Editing a nanobody against HipB

The starting design is a 120-residue nanobody that sits against the HTH-type transcriptional regulator and antitoxin HipB from Actinomycetes, using its CDR2 and CDR3 loops and part of its framework. Both chains are numbered sequentially, with no antibody numbering scheme.

The target sequence, which may be one domain of the protein: MMHTARLRSPADIGTVLYEARVARGMSQVELAAQTDLPQSTISAVENGMSTIHLRRLLELARATGLTITASWEDDESADGEESADNAESAGATNQRGGDDATRG

The starting nanobody: DVQLVESGGGLVQPGGSLRLSCAASGDTSNIYSMGWYRQAPGKQRELVATIYSNGLEIYADSVKGRFTISRDNAKNTVYLQMNSLRPEDTAVYYCNARVAVRRNNFRKYWGQGTLVTVSS

Co-folded model of the target and the binder:
Amino acid sequence: MMHTARLRSPADIGTVLYEARVARGMSQVELAAQTDLPQSTISAVENGMSTIHLRRLLELARATGLTITASWEDDESADGEESADNAESAGATNQRGGDDATRG
Amino acid sequence: DVQLVESGGGLVQPGGSLRLSCAASGDTSNIYSMGWYRQAPGKQRELVATIYSNGLEIYADSVKGRFTISRDNAKNTVYLQMNSLRPEDTAVYYCNARVAVRRNNFRKYWGQGTLVTVSS
Repeated sequence: MMHTARLRSPADIGTVLYEARVARGMSQVELAAQTDLPQSTISAVENGMSTIHLRRLLELARATGLTITASWEDDESADGEESADNAESAGATNQRGGDDATRG
Repeated sequence: DVQLVESGGGLVQPGGSLRLSCAASGDTSNIYSMGWYRQAPGKQRELVATIYSNGLEIYADSVKGRFTISRDNAKNTVYLQMNSLRPEDTAVYYCNARVAVRRNNFRKYWGQGTLVTVSS
């Protein structure tokens, strides 16, 4: 399924990146291996770390009415919707309890 | 634990509008996100919209521009304004909350569901 979000801040970008990674069933370590980036860098970006250039771009976009939008596909089969309704973070893979949110 | 209570579902004609509400109670201090999923008979549950504590909103592409999620932080309540409703929006709508247990680790909670029927 396709998801979309309007990106207004470095925090928005980080959150969407986190969601896109989890949607593919990837840990931060796996993403680090695929991108040749340190895991600490991925964690920092997902938590909203920014650069001066990114901040300026976002400010210019706001001032001009330029909207920045992300889209990504959620692969439900890779979501791992087992018992761990808490599985969707980096630590989601160690969750259990399952998807007990079956109506409360 | 967190409890979620939905309201606002009903029968509406195509092109009409409904507003869903979901009130969170209990241990709400670490809510990371709240949102709406829906499930039509015989179909998989799908995301409709999510709003995060930092204000980010995520939508399924199929509802973008028609549905708006919002939150009243003082009441721990989220709303889904559904405009331009179509028969394919017919489903049971579930409120969802993700509560941070610890860094990057969340517990999910679900409401009971509220039925939305869009029929001419």

Every structure and outcome here comes from prediction, and nothing has been measured.

One part of the interface follows the target's N-terminal strand. The binder's Tyr59 and Asp61 form backbone hydrogen bonds with target Thr4 and Met2, while binder Ile58 rests on target Trp72 nearby. Another part covers a target helix. There the binder's Leu56 lies across Asp12, Thr15 and Val16, and its Phe106 meets Tyr18. Binder Tyr52 leans on target Thr15 and Glu19 and hydrogen bonds to the glutamate, which also forms a salt bridge with binder Arg98. Each candidate is built from the current lead and compared with it.

The first candidate, Y32R in CDR1, ranks lower than the start. The binder's Tyr32 grazes target Thr15 and Tyr18, whereas arginine finds no lasting partner and the binder moves. A flexible, charged side chain may be a poor substitute for a ring at this edge of the helix.

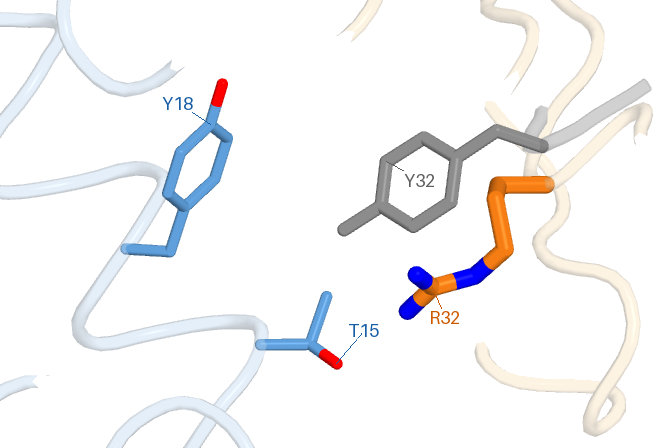
Y32R near target Thr15 and Tyr18, with the old side chain gray, the new one orange and target residues blue. Here and below, any dashes link polar atoms that lie close in one sampled model; only those that persist from model to model count as bonds in the text.

N54H, in CDR2, is predicted to be beneficial. Asparagine only brushes target Ala11, Asp12 and Thr15. With the binder slightly repositioned, histidine settles against Ala11 and Thr15 and hydrogen bonds to the threonine. Its ring probably helps by offering more surface while remaining polar. This becomes the current lead.

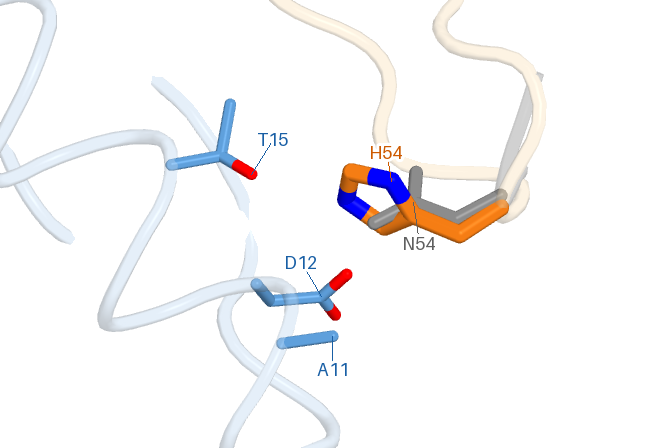
N54H with target Ala11, Asp12 and Thr15.

Together, I58S, R98Y and N105L rank far lower. Serine still reaches target Trp72, and position 105 stays peripheral, but tyrosine at 98 gives up the salt bridge to target Glu19. In the altered pose, binder Leu56 also trades target Val16 for Ala5. Losing the charge pair is a plausible cost, though the edits cannot be separated.

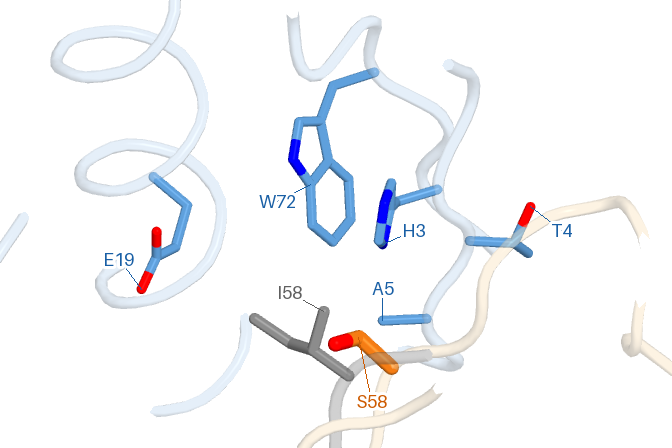
I58S with target His3, Thr4, Ala5, Glu19 and Trp72.

N104H, in CDR3, is predicted to be neutral. Asparagine has no consistent contact, and histidine only skims target Asn47, apparently too lightly to matter.

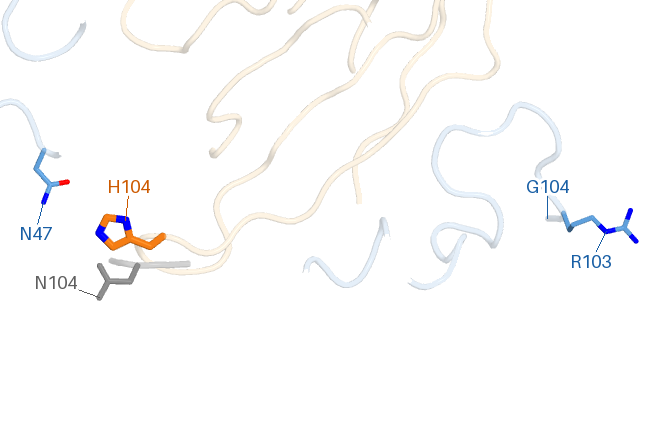
N104H with the target's Asn47, Arg103 and Gly104.

With I58V, the design ranks higher. Both side chains lie against target Trp72, so the contacts do not explain the gain. Valine keeps the branched, hydrophobic character with one carbon fewer, which might let the binder seat more comfortably. The edit joins N54H in the current lead.

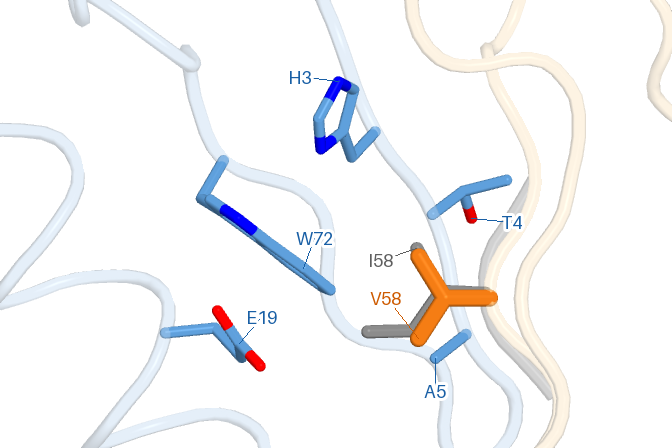
I58V with target His3, Thr4, Ala5, Glu19 and Trp72.

At the same position, V58P is predicted to be strongly deleterious. Proline keeps the contact with target Trp72 and adds Ala5, so a longer list of contacts is no guarantee of a better design. It also restricts the backbone and lacks an amide hydrogen, which may distort the binder just where neighboring Tyr59 pairs with the target strand.

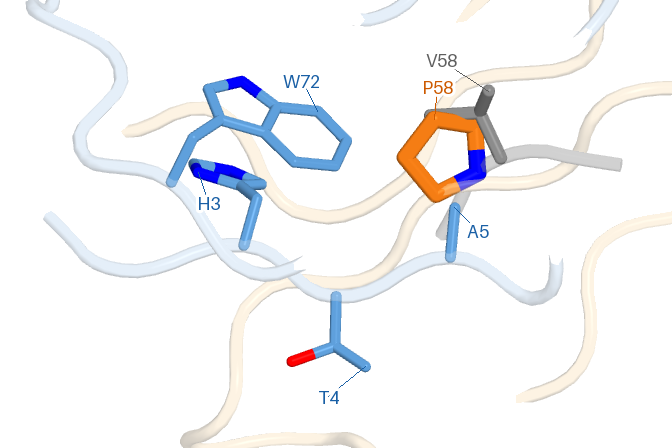
V58P with target His3, Thr4, Ala5 and Trp72.

N104H returns, now on the lead carrying Val58, and ranks about level with it. This time histidine rests against target Tyr18, where asparagine has no regular partner. The new ring contact brings no clear benefit, and the lead stays as it is.

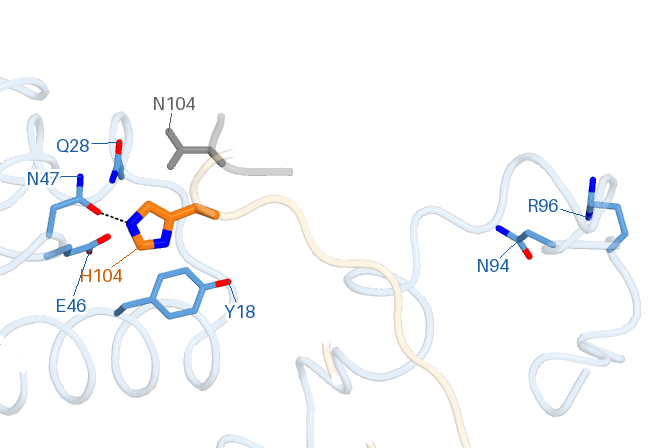
N104H with target Tyr18, Gln28, Glu46 and Asn47.

The combination of S33N, N104H and N105V is predicted to be beneficial. His104 again meets target Tyr18, while binder positions 33 and 105 make no sustained contact before or after. Since N104H alone is neutral, the gain appears to need at least one of the other edits, perhaps through loop shape. All three are carried into the current lead.

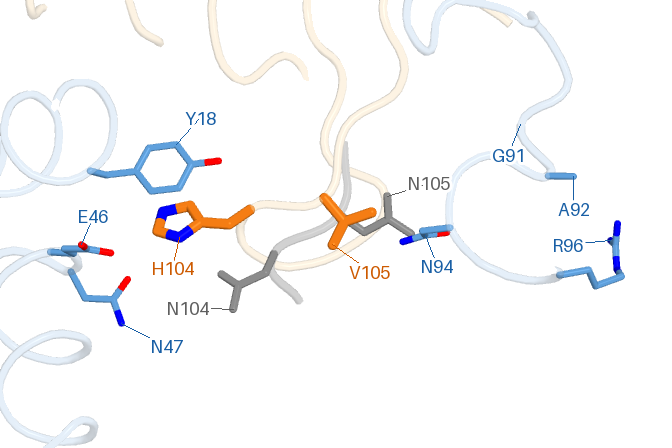
N104H and N105V with target Tyr18, Glu46 and Asn47.

Y52S, V101Y and R103L together rank far lower, and the complex can no longer be placed with confidence. The edits remove the Tyr52 ring and hydroxyl from target Thr15 and Glu19, along with the hydrogen bonds that binder Arg103 makes to target Ser43 and Asn47 in the lead. Binder Val101 has no regular contact to lose. This candidate alone cannot apportion the damage.

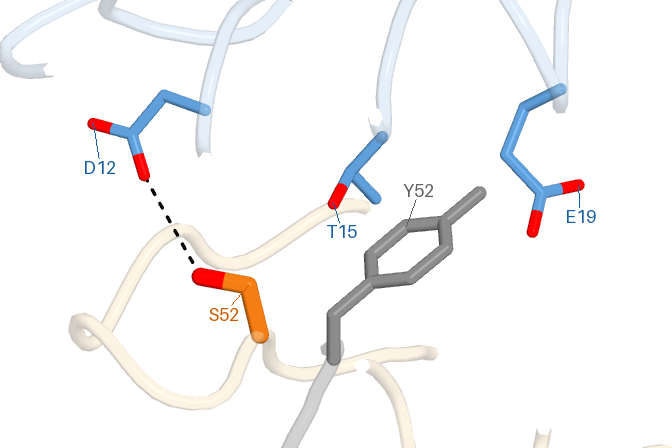
Y52S with target Asp12, Thr15 and Glu19.

Y52S by itself is also predicted to be strongly deleterious, again without a reliable pose. This one edit is therefore enough to cause such a collapse. Serine has a hydroxyl, but is presumably too short to deliver it to target Glu19 or to cover Thr15 as tyrosine does.

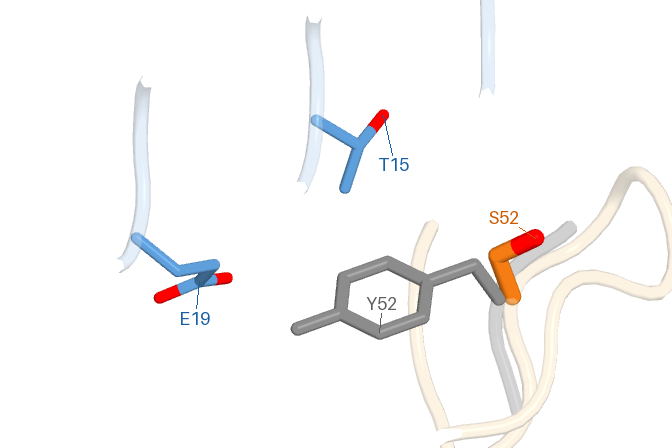
Y52S laid onto the earlier design's pose, with target Thr15 and Glu19.

The candidate with Y52F, L56M and R102L ranks lower. Phenylalanine preserves the packing against target Thr15 and Glu19 but cannot make the hydrogen bond. Methionine covers the same helix residues as leucine and reaches target Ala5 too, while binder position 102 stays clear of the interface. The missing hydroxyl is a reasonable suspect, although it is not tested alone.

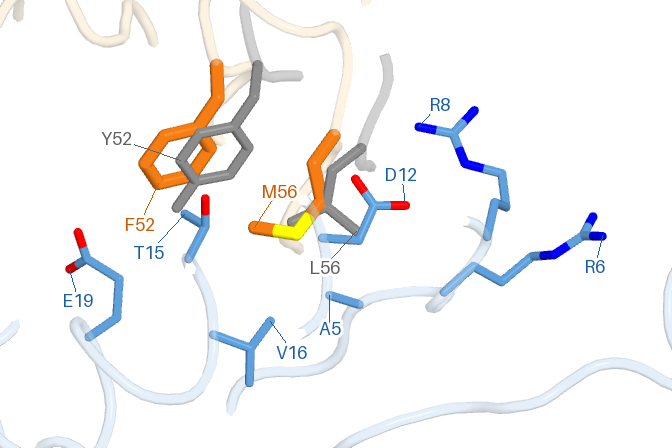
L56M and Y52F with target Ala5, Asp12, Thr15, Val16 and Glu19.

Combining Y52R, L56Y and V101S drops the design far down the ranking and leaves its placement uncertain. Both Tyr52 and Leu56, which cover the target helix around Thr15, are replaced at once, along with the noncontacting Val101. With no dependable model, the new side chains' contacts cannot be read.

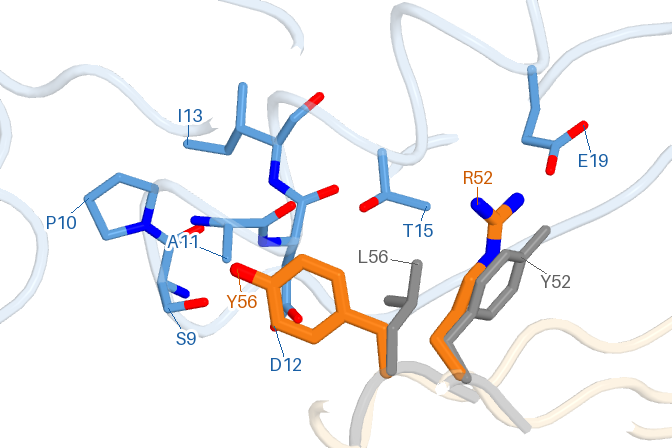
L56Y and Y52R laid onto the earlier design's pose, with target Asp12, Thr15 and Glu19.

On its own, Y52R ranks far lower too. Arginine forms a salt bridge with target Glu19, but the tyrosine's packing on the helix is gone. As the binder rearranges, its Arg98 loses Glu19 and its Phe106 leaves target Tyr18. The new arginine seems to take over an existing charge pair at the expense of the surrounding fit.

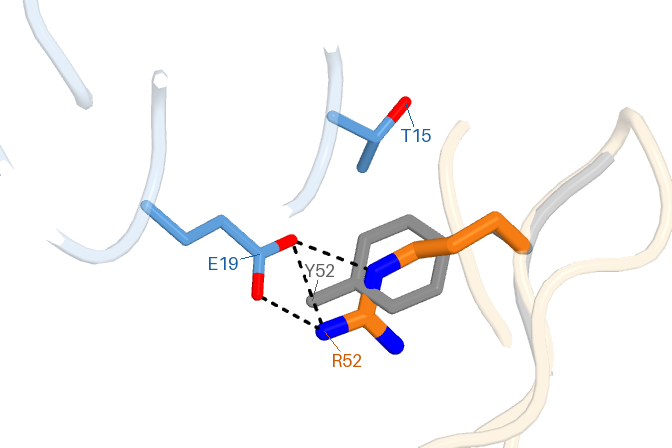
Y52R with target Thr15 and Glu19, the old binder laid onto the new pose.

R103Q is predicted to be neutral. The binder's arginine hydrogen bonds to target Ser43 and Asn47, and glutamine keeps only the bond to Asn47. Positive charge appears dispensable here, and the lead keeps its arginine.

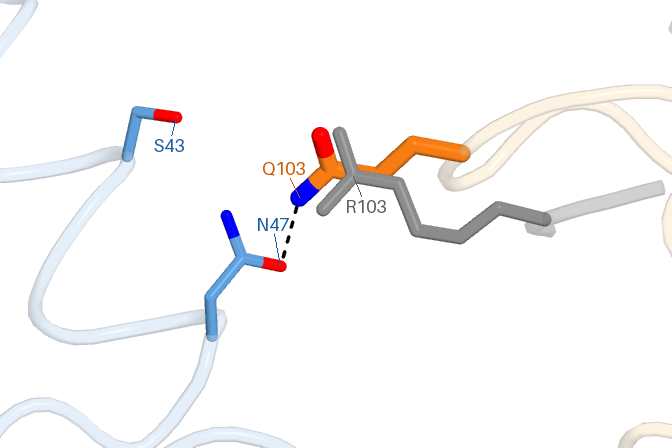
R103Q with target Ser43 and Asn47.

R103K likewise leaves the ranking about where it is. Lysine retains the charge but makes only glancing contact with target Ser43 and Asn47. These hydrogen bonds seem to contribute little, perhaps because water can satisfy the same polar groups.

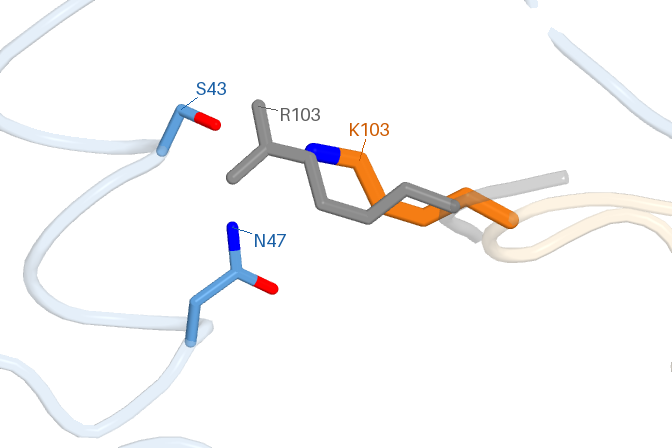
R103K with target Ser43 and Asn47.

For Y59H, the prediction is no real change. Histidine makes the same backbone hydrogen bond to target Thr4 as tyrosine, as expected of a contact that does not use the side chain.

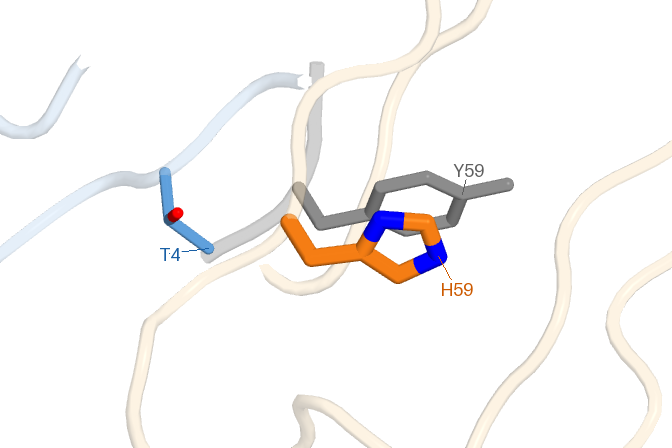
Y59H with target Thr4.

E57M ranks alongside the current lead. Glutamate and methionine both sit at the fringe of target Thr4, Ala5 and Arg6. Removing the negative charge costs nothing evident, suggesting that the glutamate has no important pairing with that arginine.

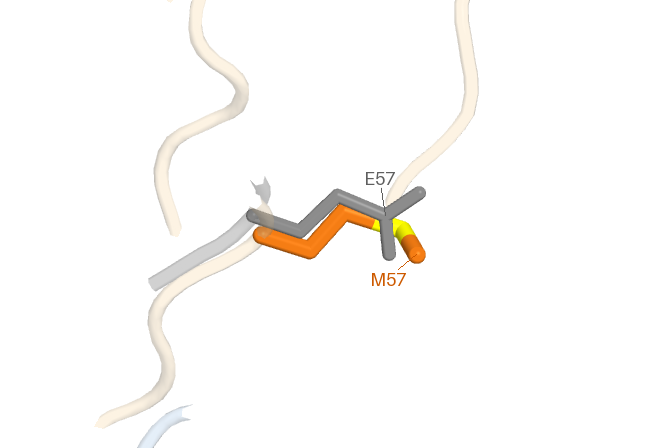
E57M, with no target residue close enough to be drawn.

Y59N comes out neutral as well. The backbone bond to target Thr4 survives with no aromatic ring at all, supporting the idea that the main chain does the work here. The lead retains Tyr59.

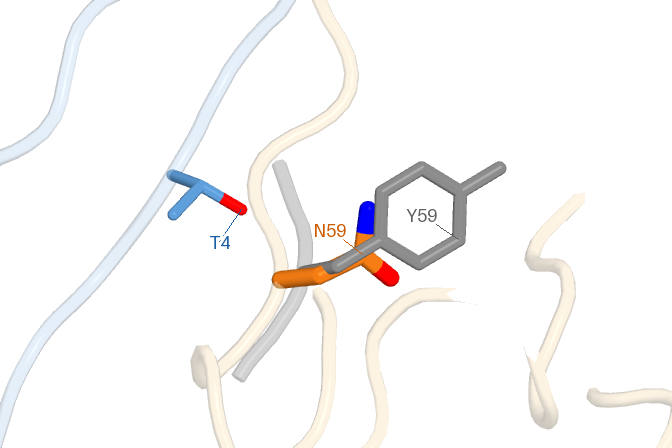
Y59N with target Thr4.

L56W, R103I and K108G are jointly predicted to be strongly deleterious, with no trustworthy arrangement of the two proteins. In the lead, Leu56 fits against target Asp12, Thr15 and Val16, Arg103 bonds to target Ser43 and Asn47, and Lys108 has no persistent contact. Tryptophan may be too bulky for the leucine's place, but isoleucine or glycine could also upset CDR3.

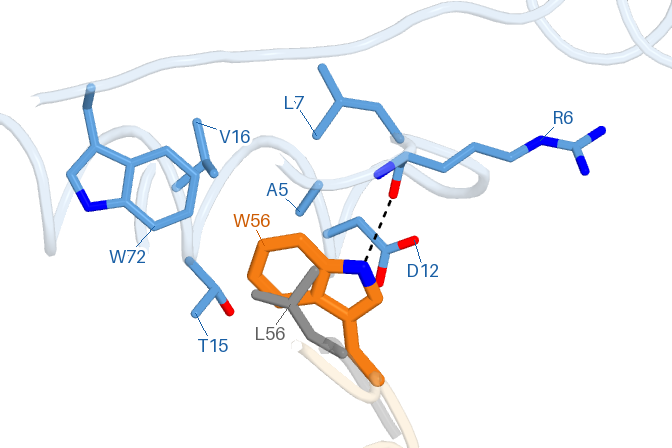
L56W with target Ala5, Asp12, Thr15, Val16 and Trp72.

The best design overall carries S33N, N54H, I58V, N104H and N105V. It ranks far higher than the start, and its interface is predicted with confidence.

Its sequence: DVQLVESGGGLVQPGGSLRLSCAASGDTSNIYNMGWYRQAPGKQRELVATIYSHGLEVYADSVKGRFTISRDNAKNTVYLQMNSLRPEDTAVYYCNARVAVRRHVFRKYWGQGTLVTVSS

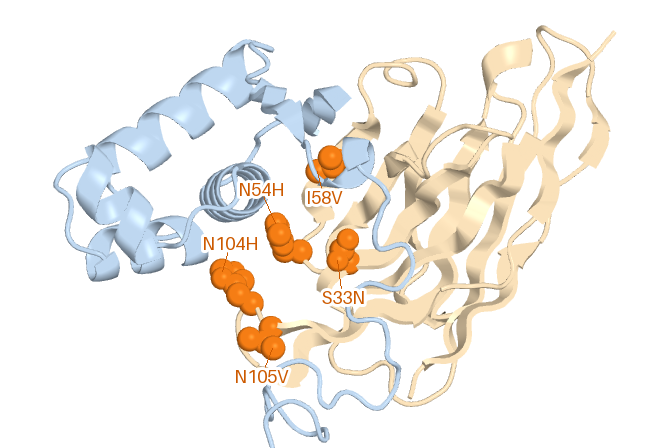
The final complex, with the target pale blue, the binder pale orange and side chains that differ from the start shown as orange spheres.

For this target, the predictions favor a close fit along the helix from Ala11 to Glu19. Binder position 52 does best with tyrosine, whose ring covers target Thr15 and whose hydroxyl reaches Glu19. Histidine at 54 adds packing and a hydrogen bond to Thr15. Leu56 and the Arg98 salt bridge look worth keeping, though they are only changed in combinations, and binder Phe106 and His104 flank target Tyr18.

Along the target's N-terminal strand, the models favor backbone pairing through binder positions 59 and 61, with a compact hydrophobic valine at 58 against target His3 and Trp72. Binder positions 57, 59 and 103 tolerate the single edits tried. The predictions argue against serine or arginine at 52, proline at 58 and arginine at 32, and more tentatively against large aromatic side chains at 56.